Biochemist: A phenylalanine on an otherwise acidic stretch of helix marks this site on the hemerythrin-like domain-containing protein from Candidatus Campbellbacteria. The binder is an antibody Fv, with its heavy chain (HC) and light chain (LC) each numbered sequentially.

The target is: MMLIKWKEEYSVNVKEIDEQHQHLISMINQLYKNISNVSLDEILLAQTLDELIEFAKNHFGTEEKYFDKFGYPEAEHHKSIHRLFTEKISLFKEGYKNKKVKISFDLIDFLEDWFLNHLASEDKKYTKFFNEHGLY

The starting antibody is: VH: EVKLEESGGGLVQPGGSMKLSCVASGFTLSNYTMNWVRQSPEKGLEWVAEIARKADGSGTHYAESVKGRFTISRDDSKSSVYLQMNNLRPEDTGIYYCTRRLAKTLLYWGQGTLVTVSA VL: DIVLTQSPASLAVSLGQRATISCRASESLFDDNIYFLNWFQQKPGQPPKLLIYSAARLVSGVPARFSGSGSGTDFSLNIHPMEEDDIAMYFCQQNLKLPYTFGGGTKLEIK

Structure prediction before any mutation:
């Protein structure tokens, strides 16, 4: 069962970035399946979250590298959105490591909302700019 | 903070019509499947209708008891979900809740709006 | 449609004691290693509030005195120790297939 199904409307018309977005979606779907499983595996759940966080940082790095390479006019705004996400998830991860919070529906709800909104609005804004600079 | 606010309920005679509204805040409505659930003393809690999120085509599903009479719709630009209810019957009486679904779980509920269908 | 039968319809429990509410489904709620059975609490004048999902998973912020168990068609909600704050209606709900259906409810009171 998938929490998020990839749709063509999510595409930013850049193959490398679309593949990264699809992978992030698959990792969110895996978190949902892991937390809903009859045999809750807290180690697997935590490992899946850590892999998602690491991949998200690498994905942000990919986008920001192209922002700098092509001089994307909205680069600072977009980077600030990435920093806010990274700060929020880092605070959650610290709380989780200290056993003050648990991986739960609230985290999955946050990840789903953040990613779909970011993908559908902020990332769509650079499609034309990247394509004009020859990145597909 | 996720917030759902229903409105539009009231007293209506059998055979009448009514339109309920649900205004969402604290999240991007277009990303979520939304539901109406009603509650009455006689039948308890009863799922009424759902409308899928935009990415899933905004498809609709209805309980058999309301099919053909009720229409769920959404206006994502106004962060709103609607329930148009036609040919109302006394058994449609109840409190109508707007709910946001996370996968198949009804996690967030509004406070509800009362619909009374009485001669 | 999947029918959920709750028992008892009304239950009075002394403070500090155990309350147990049963829910029986007309068909199995198990699929893809998930139990599609949820428990809701409803206090007067409020909407239902999700307590437990997937039969036994507590929602964040729900007190540890709530627990869920069961398998297949037979499920239970336990409250121990019973507190005054737990006076409410309790509903089981299946989300395996449409139409989603609810149990008839159990009114929980202090004895």

How do they meet?

Structural biologist: Every structure and binding outcome here is computed, not measured. HC CDR3 lies against that phenylalanine, target Phe105, and nearby Asp109, while HC CDR1 sits farther along the helix. LC CDR1 and CDR2 gather around the target loop carrying Val38.

Biochemist: With the starting design as the incumbent, what does leucine in place of LC Asp32 do?

Structural biologist: It brings a large predicted loss. This CDR1 aspartate forms a salt bridge with target Lys33, and with leucine the antibody has no reliable modelled placement. Leucine is similarly branched but uncharged, so it probably leaves the lysine without a partner.

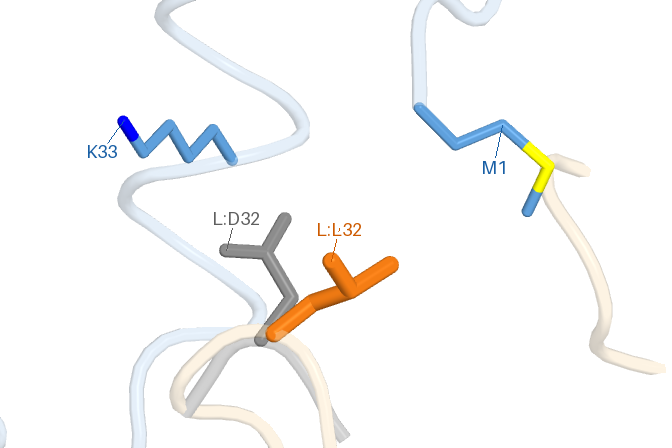
Leucine (orange) in place of LC Asp32 (gray), with target Met1 and Lys33 in blue. Only one of the repeated predictions is pictured each time, with dashes for its possible hydrogen bonds; the text follows the consensus of the predictions, so the two can differ.

Biochemist: What about tryptophan in place of HC Ala103?

Structural biologist: That is predicted to be harmful. The alanine, in CDR3, rests against target Tyr32. The variant's binding geometry is uncertain, but a bulky indole may well not fit where a methyl group sits.

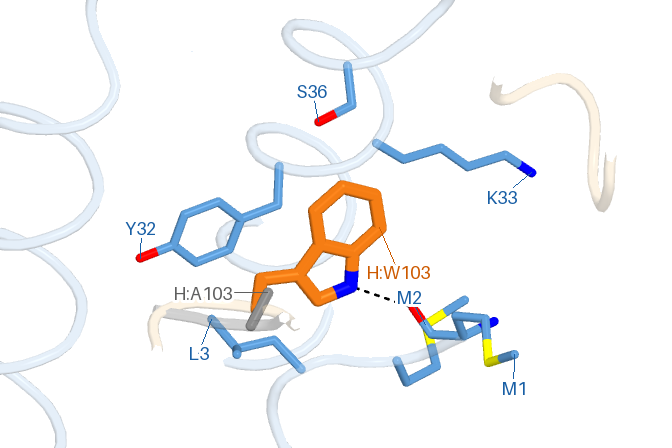
Tryptophan in place of HC Ala103, with target residues including Leu3, Tyr32 and Ser36.

Biochemist: And glutamate in place of HC Tyr108?

Structural biologist: Predicted affinity is much lower. This CDR3 tyrosine hydrogen-bonds to target Asp109, and no trustworthy arrangement emerges for the variant. Glutamate removes the ring and brings negative charge toward target Asp106 and Asp109, which likely repel it.

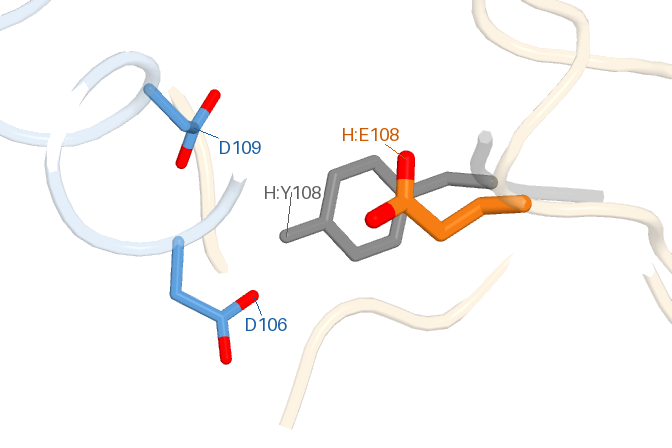
Glutamate in place of HC Tyr108, with target Asp106 and Asp109.

Biochemist: How does glutamine in place of HC Arg100 fare?

Structural biologist: It is expected to hurt badly. The arginine, also in CDR3, makes a salt bridge with target Asp109. Glutamine can donate hydrogen bonds but cannot balance that charge, which may be why the complex is no longer modelled with confidence.

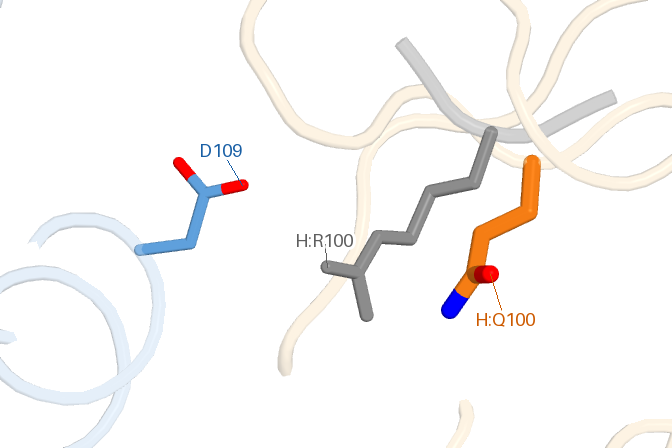
Glutamine in place of HC Arg100, with target Asp109.

Biochemist: What happens with tyrosine in place of LC Phe30?

Structural biologist: The mutation is predicted to be harmless, with no real gain, so the incumbent stays. The CDR1 phenylalanine leans on target Val38, whereas tyrosine only grazes it. Elsewhere, HC Tyr32 gains a hydrogen bond to the backbone of target Asp109, and HC Tyr108 loses its bond to that residue. These shifts may roughly cancel.

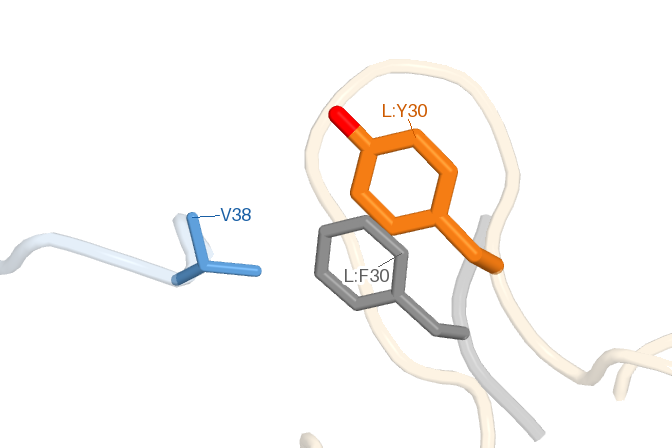
Tyrosine in place of LC Phe30, with target Val38.

Biochemist: In the same loop, what about aspartate in place of LC Asn33?

Structural biologist: Predicted affinity is lower. Both residues make the same backbone-to-backbone hydrogen bond with target Val38, so the contacts don't explain it. One possibility is that extra negative charge beside LC Asp31 and Asp32 unsettles the loop.

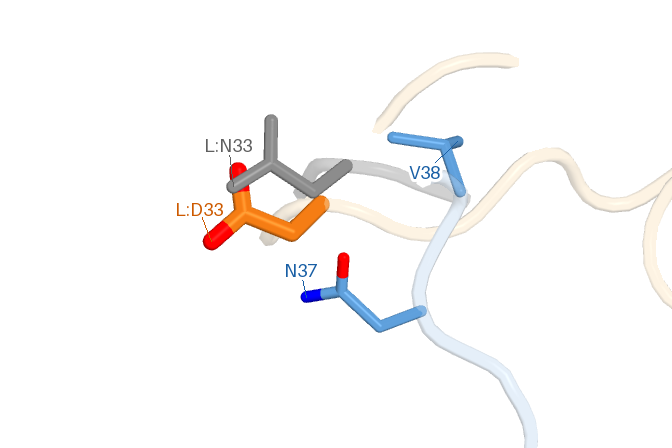
Aspartate in place of LC Asn33, with target Asn37 and Val38.

Biochemist: What does glutamine in place of HC Tyr108 give?

Structural biologist: A predicted loss, though milder than with glutamate. The variant is placed too uncertainly to tell whether anything replaces tyrosine's hydrogen bond to target Asp109. Since glutamine is neutral, repulsion cannot be the whole story here. The LC Tyr30 variant loses that bond at no net cost, so the aromatic ring itself probably matters.

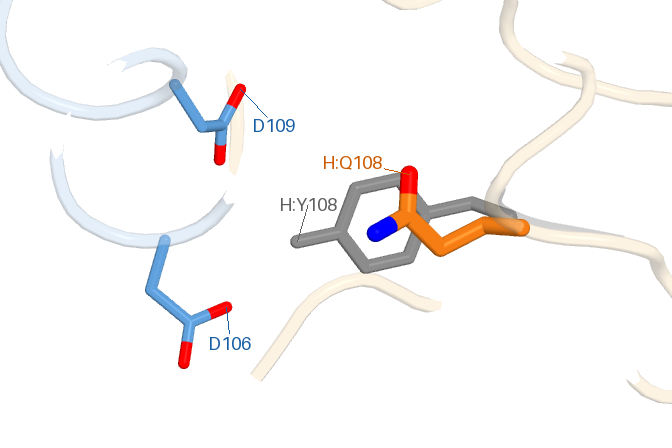
Glutamine in place of HC Tyr108, with target Asp106 and Asp109.

Biochemist: And glutamate in place of LC Arg57?

Structural biologist: That is predicted to be severely damaging. This CDR2 arginine hydrogen-bonds to the backbone of target Asn37 and lies against Leu40, while the variant finds no convincing fit. A carboxylate cannot donate a hydrogen bond and would presumably sit poorly among the target's backbone carbonyls.

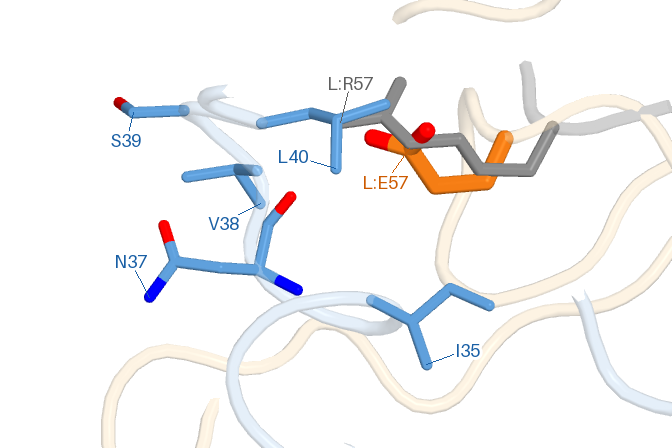
Glutamate in place of LC Arg57, with target Ile35 and Asn37 through Leu40.

Biochemist: How about proline in place of LC Asp32?

Structural biologist: The predicted loss is large. Proline cannot keep the salt bridge to target Lys33, and the modelled complex becomes unreliable. It may also distort the loop, but leucine fares similarly, so the missing carboxylate is the simplest shared explanation.

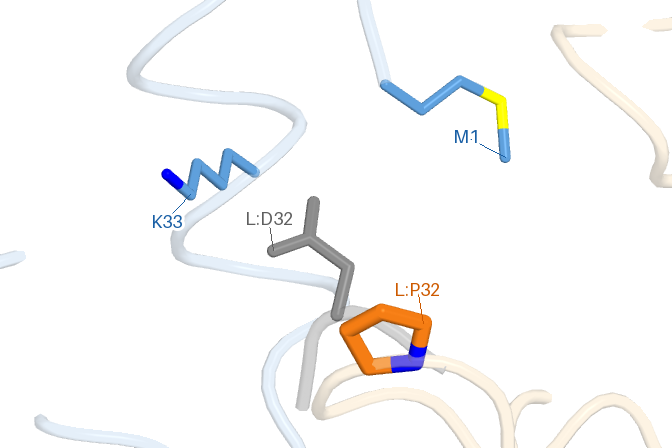
Proline in place of LC Asp32, with target Met1 and Lys33.

Biochemist: What follows from threonine in place of LC Tyr35?

Structural biologist: It is expected to hurt. The CDR1 tyrosine presses against target Val38, which threonine scarcely reaches. The shorter side chain probably leaves that hydrophobic surface less well covered.

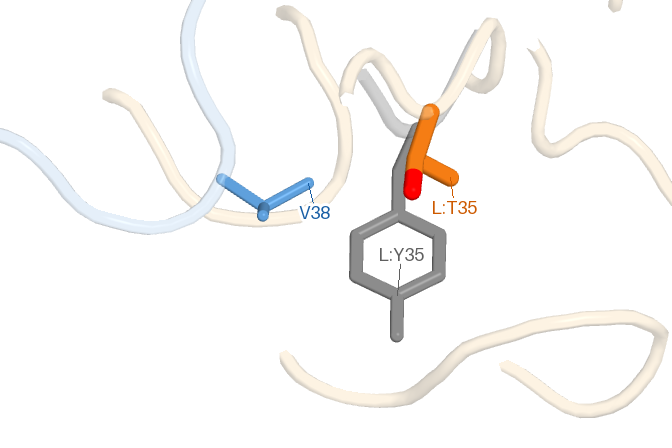
Threonine in place of LC Tyr35, with target Val38.

Biochemist: And asparagine in place of LC Arg57?

Structural biologist: This is predicted to be tolerated, about level with the incumbent, and is not carried forward. Arginine's contacts with target Asn37 and Leu40 give way to a hydrogen bond with the backbone of target Ile35, and framework residue LC Tyr53 now also meets Ile35. Set beside glutamate, this suggests that a hydrogen-bond donor suffices here, even without positive charge.

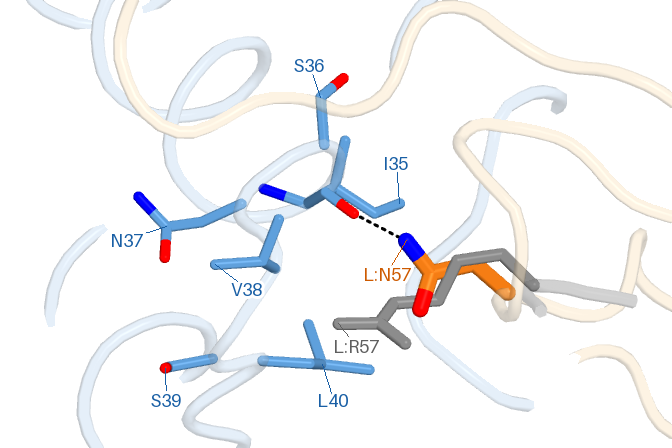
Asparagine in place of LC Arg57, with target Ile35 through Leu40.

Biochemist: What does aspartate in place of HC Tyr108 do?

Structural biologist: Predicted affinity is far lower. Tyrosine's hydroxyl is no longer there to bond with target Asp109, and the new contacts cannot be read with confidence. Both acids fare worse than glutamine, consistent with charge repulsion adding to the cost of losing the ring.

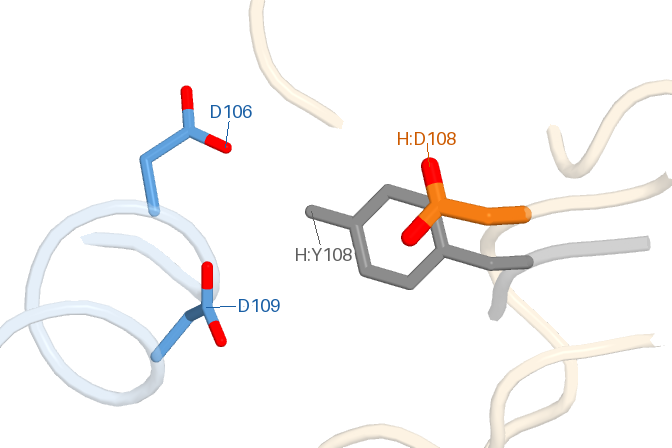
Aspartate in place of HC Tyr108, with target Asp106 and Asp109.

Biochemist: How does tyrosine in place of LC Ser54 turn out?

Structural biologist: It is predicted to be very harmful. The CDR2 serine only brushes target Ser36, yet the tyrosine variant has no dependable docking geometry. A light contact need not mean spare room, and the ring may crowd target Tyr32, Ser36 or Phe105.

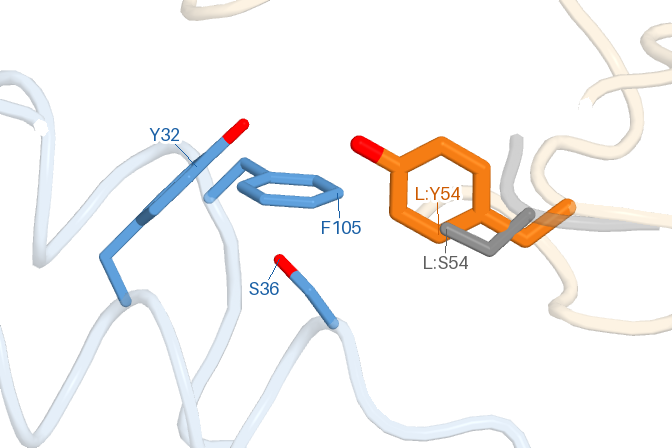
Tyrosine in place of LC Ser54, with target Tyr32, Ser36 and Phe105.

Biochemist: What about isoleucine in place of HC Ala103?

Structural biologist: That gives a large predicted loss. Alanine fits against target Tyr32, whereas isoleucine leaves the complex poorly defined. It fares worse than the bigger tryptophan, so volume alone is not the explanation. Branching right beside the backbone may be especially awkward here.

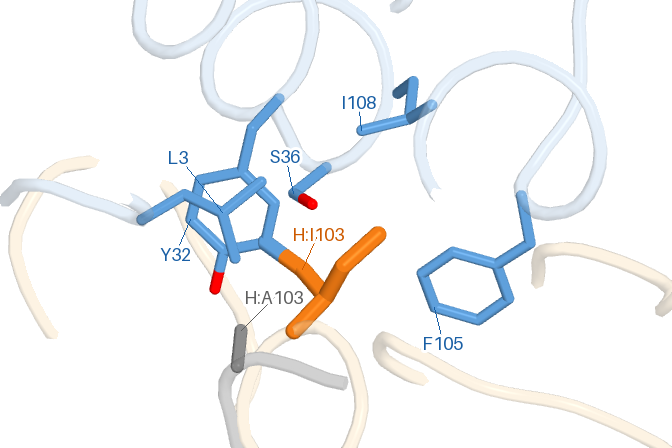
Isoleucine in place of HC Ala103, with target Leu3, Tyr32, Ser36, Phe105 and Ile108.

Biochemist: And arginine in place of HC Tyr32?

Structural biologist: The mutation is predicted to be advantageous, and this variant becomes the incumbent. The CDR1 tyrosine rests on target Asp113 and hydrogen-bonds to its side chain and backbone. Arginine instead forms salt bridges with target Asp109, Glu112 and Asp113, bonds to the Asp109 backbone and lies along Glu112. Neighbouring HC Asn31 also gains a hydrogen bond to target Asn117. A long, positive side chain seems well matched to acids clustered on adjacent helical turns.

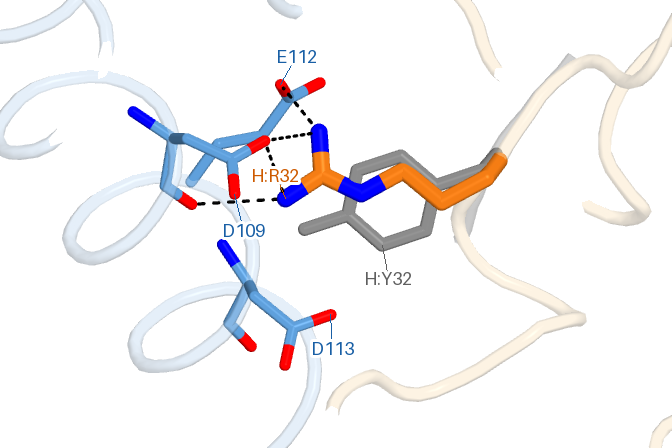
Arginine in place of HC Tyr32, with target Asp109, Glu112 and Asp113.

Biochemist: With that arginine kept, what does glycine in place of HC Ala103 do?

Structural biologist: It brings a large predicted gain and makes a new incumbent. Where alanine sits against target Tyr32, glycine only skims Tyr32 and Leu3, and HC Tyr108 now packs against target Asp109. Those contacts alone hardly explain so large an effect. Since both larger replacements are predicted to hurt, I infer that removing the side chain relieves crowding or allows CDR3 a more suitable backbone shape.

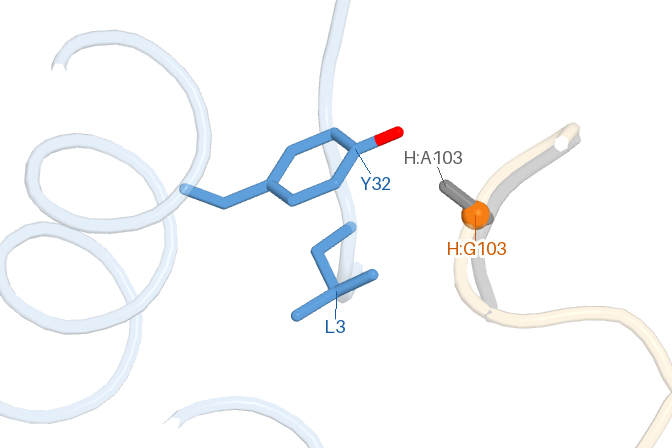
Glycine in place of HC Ala103, with target Leu3 and Tyr32.

Biochemist: Which design comes out best overall?

Structural biologist: The one with arginine in place of HC Tyr32 and glycine in place of HC Ala103. Its predicted affinity is much higher than the starting design's, and its interface is confidently modelled. In this structure HC Arg32 keeps its salt bridges to target Asp109 and Glu112, while target Asp113 bonds to the backbone of HC Thr28.

Its sequence is: VH: EVKLEESGGGLVQPGGSMKLSCVASGFTLSNRTMNWVRQSPEKGLEWVAEIARKADGSGTHYAESVKGRFTISRDDSKSSVYLQMNNLRPEDTGIYYCTRRLGKTLLYWGQGTLVTVSA VL: DIVLTQSPASLAVSLGQRATISCRASESLFDDNIYFLNWFQQKPGQPPKLLIYSAARLVSGVPARFSGSGSGTDFSLNIHPMEEDDIAMYFCQQNLKLPYTFGGGTKLEIK

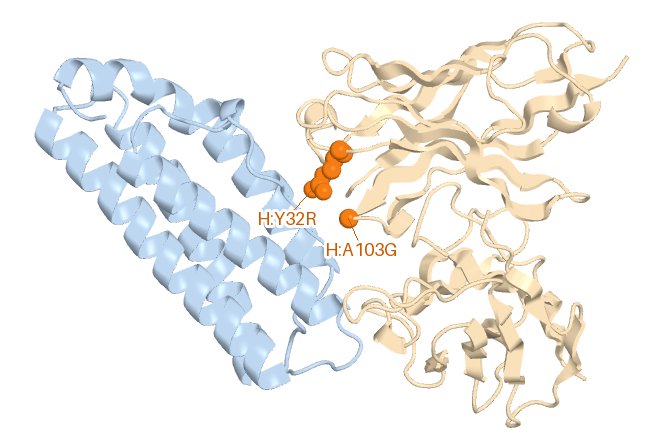
The whole final complex, with the target pale blue, the binder pale orange and the mutated positions, HC Arg32 and Gly103, as orange spheres.

Biochemist: So what does this target want from a binder?

Structural biologist: The predictions favor positive charge facing the acidic helix, with arginines at HC 32 and 100, and tyrosine at HC 108 against target Asp109. They favor glycine at HC 103. In the modelled complex, HC Arg53 also pairs with target Glu112, while HC Leu102, Thr105, Leu107 and LC Tyr53 surround target Phe105, though no variant tests those positions.

On the light chain, they favor aspartate at LC 32 for target Lys33, tyrosine at LC 35 over target Val38, and either phenylalanine or tyrosine at LC 30. Asparagine suits LC 33, the small serine suits LC 54, and a donor such as arginine or asparagine suits LC 57. They disfavor acids at HC 108, LC 33 and LC 57, loss of the charges at HC 100 and LC 32, and added bulk at HC 103 or LC 54.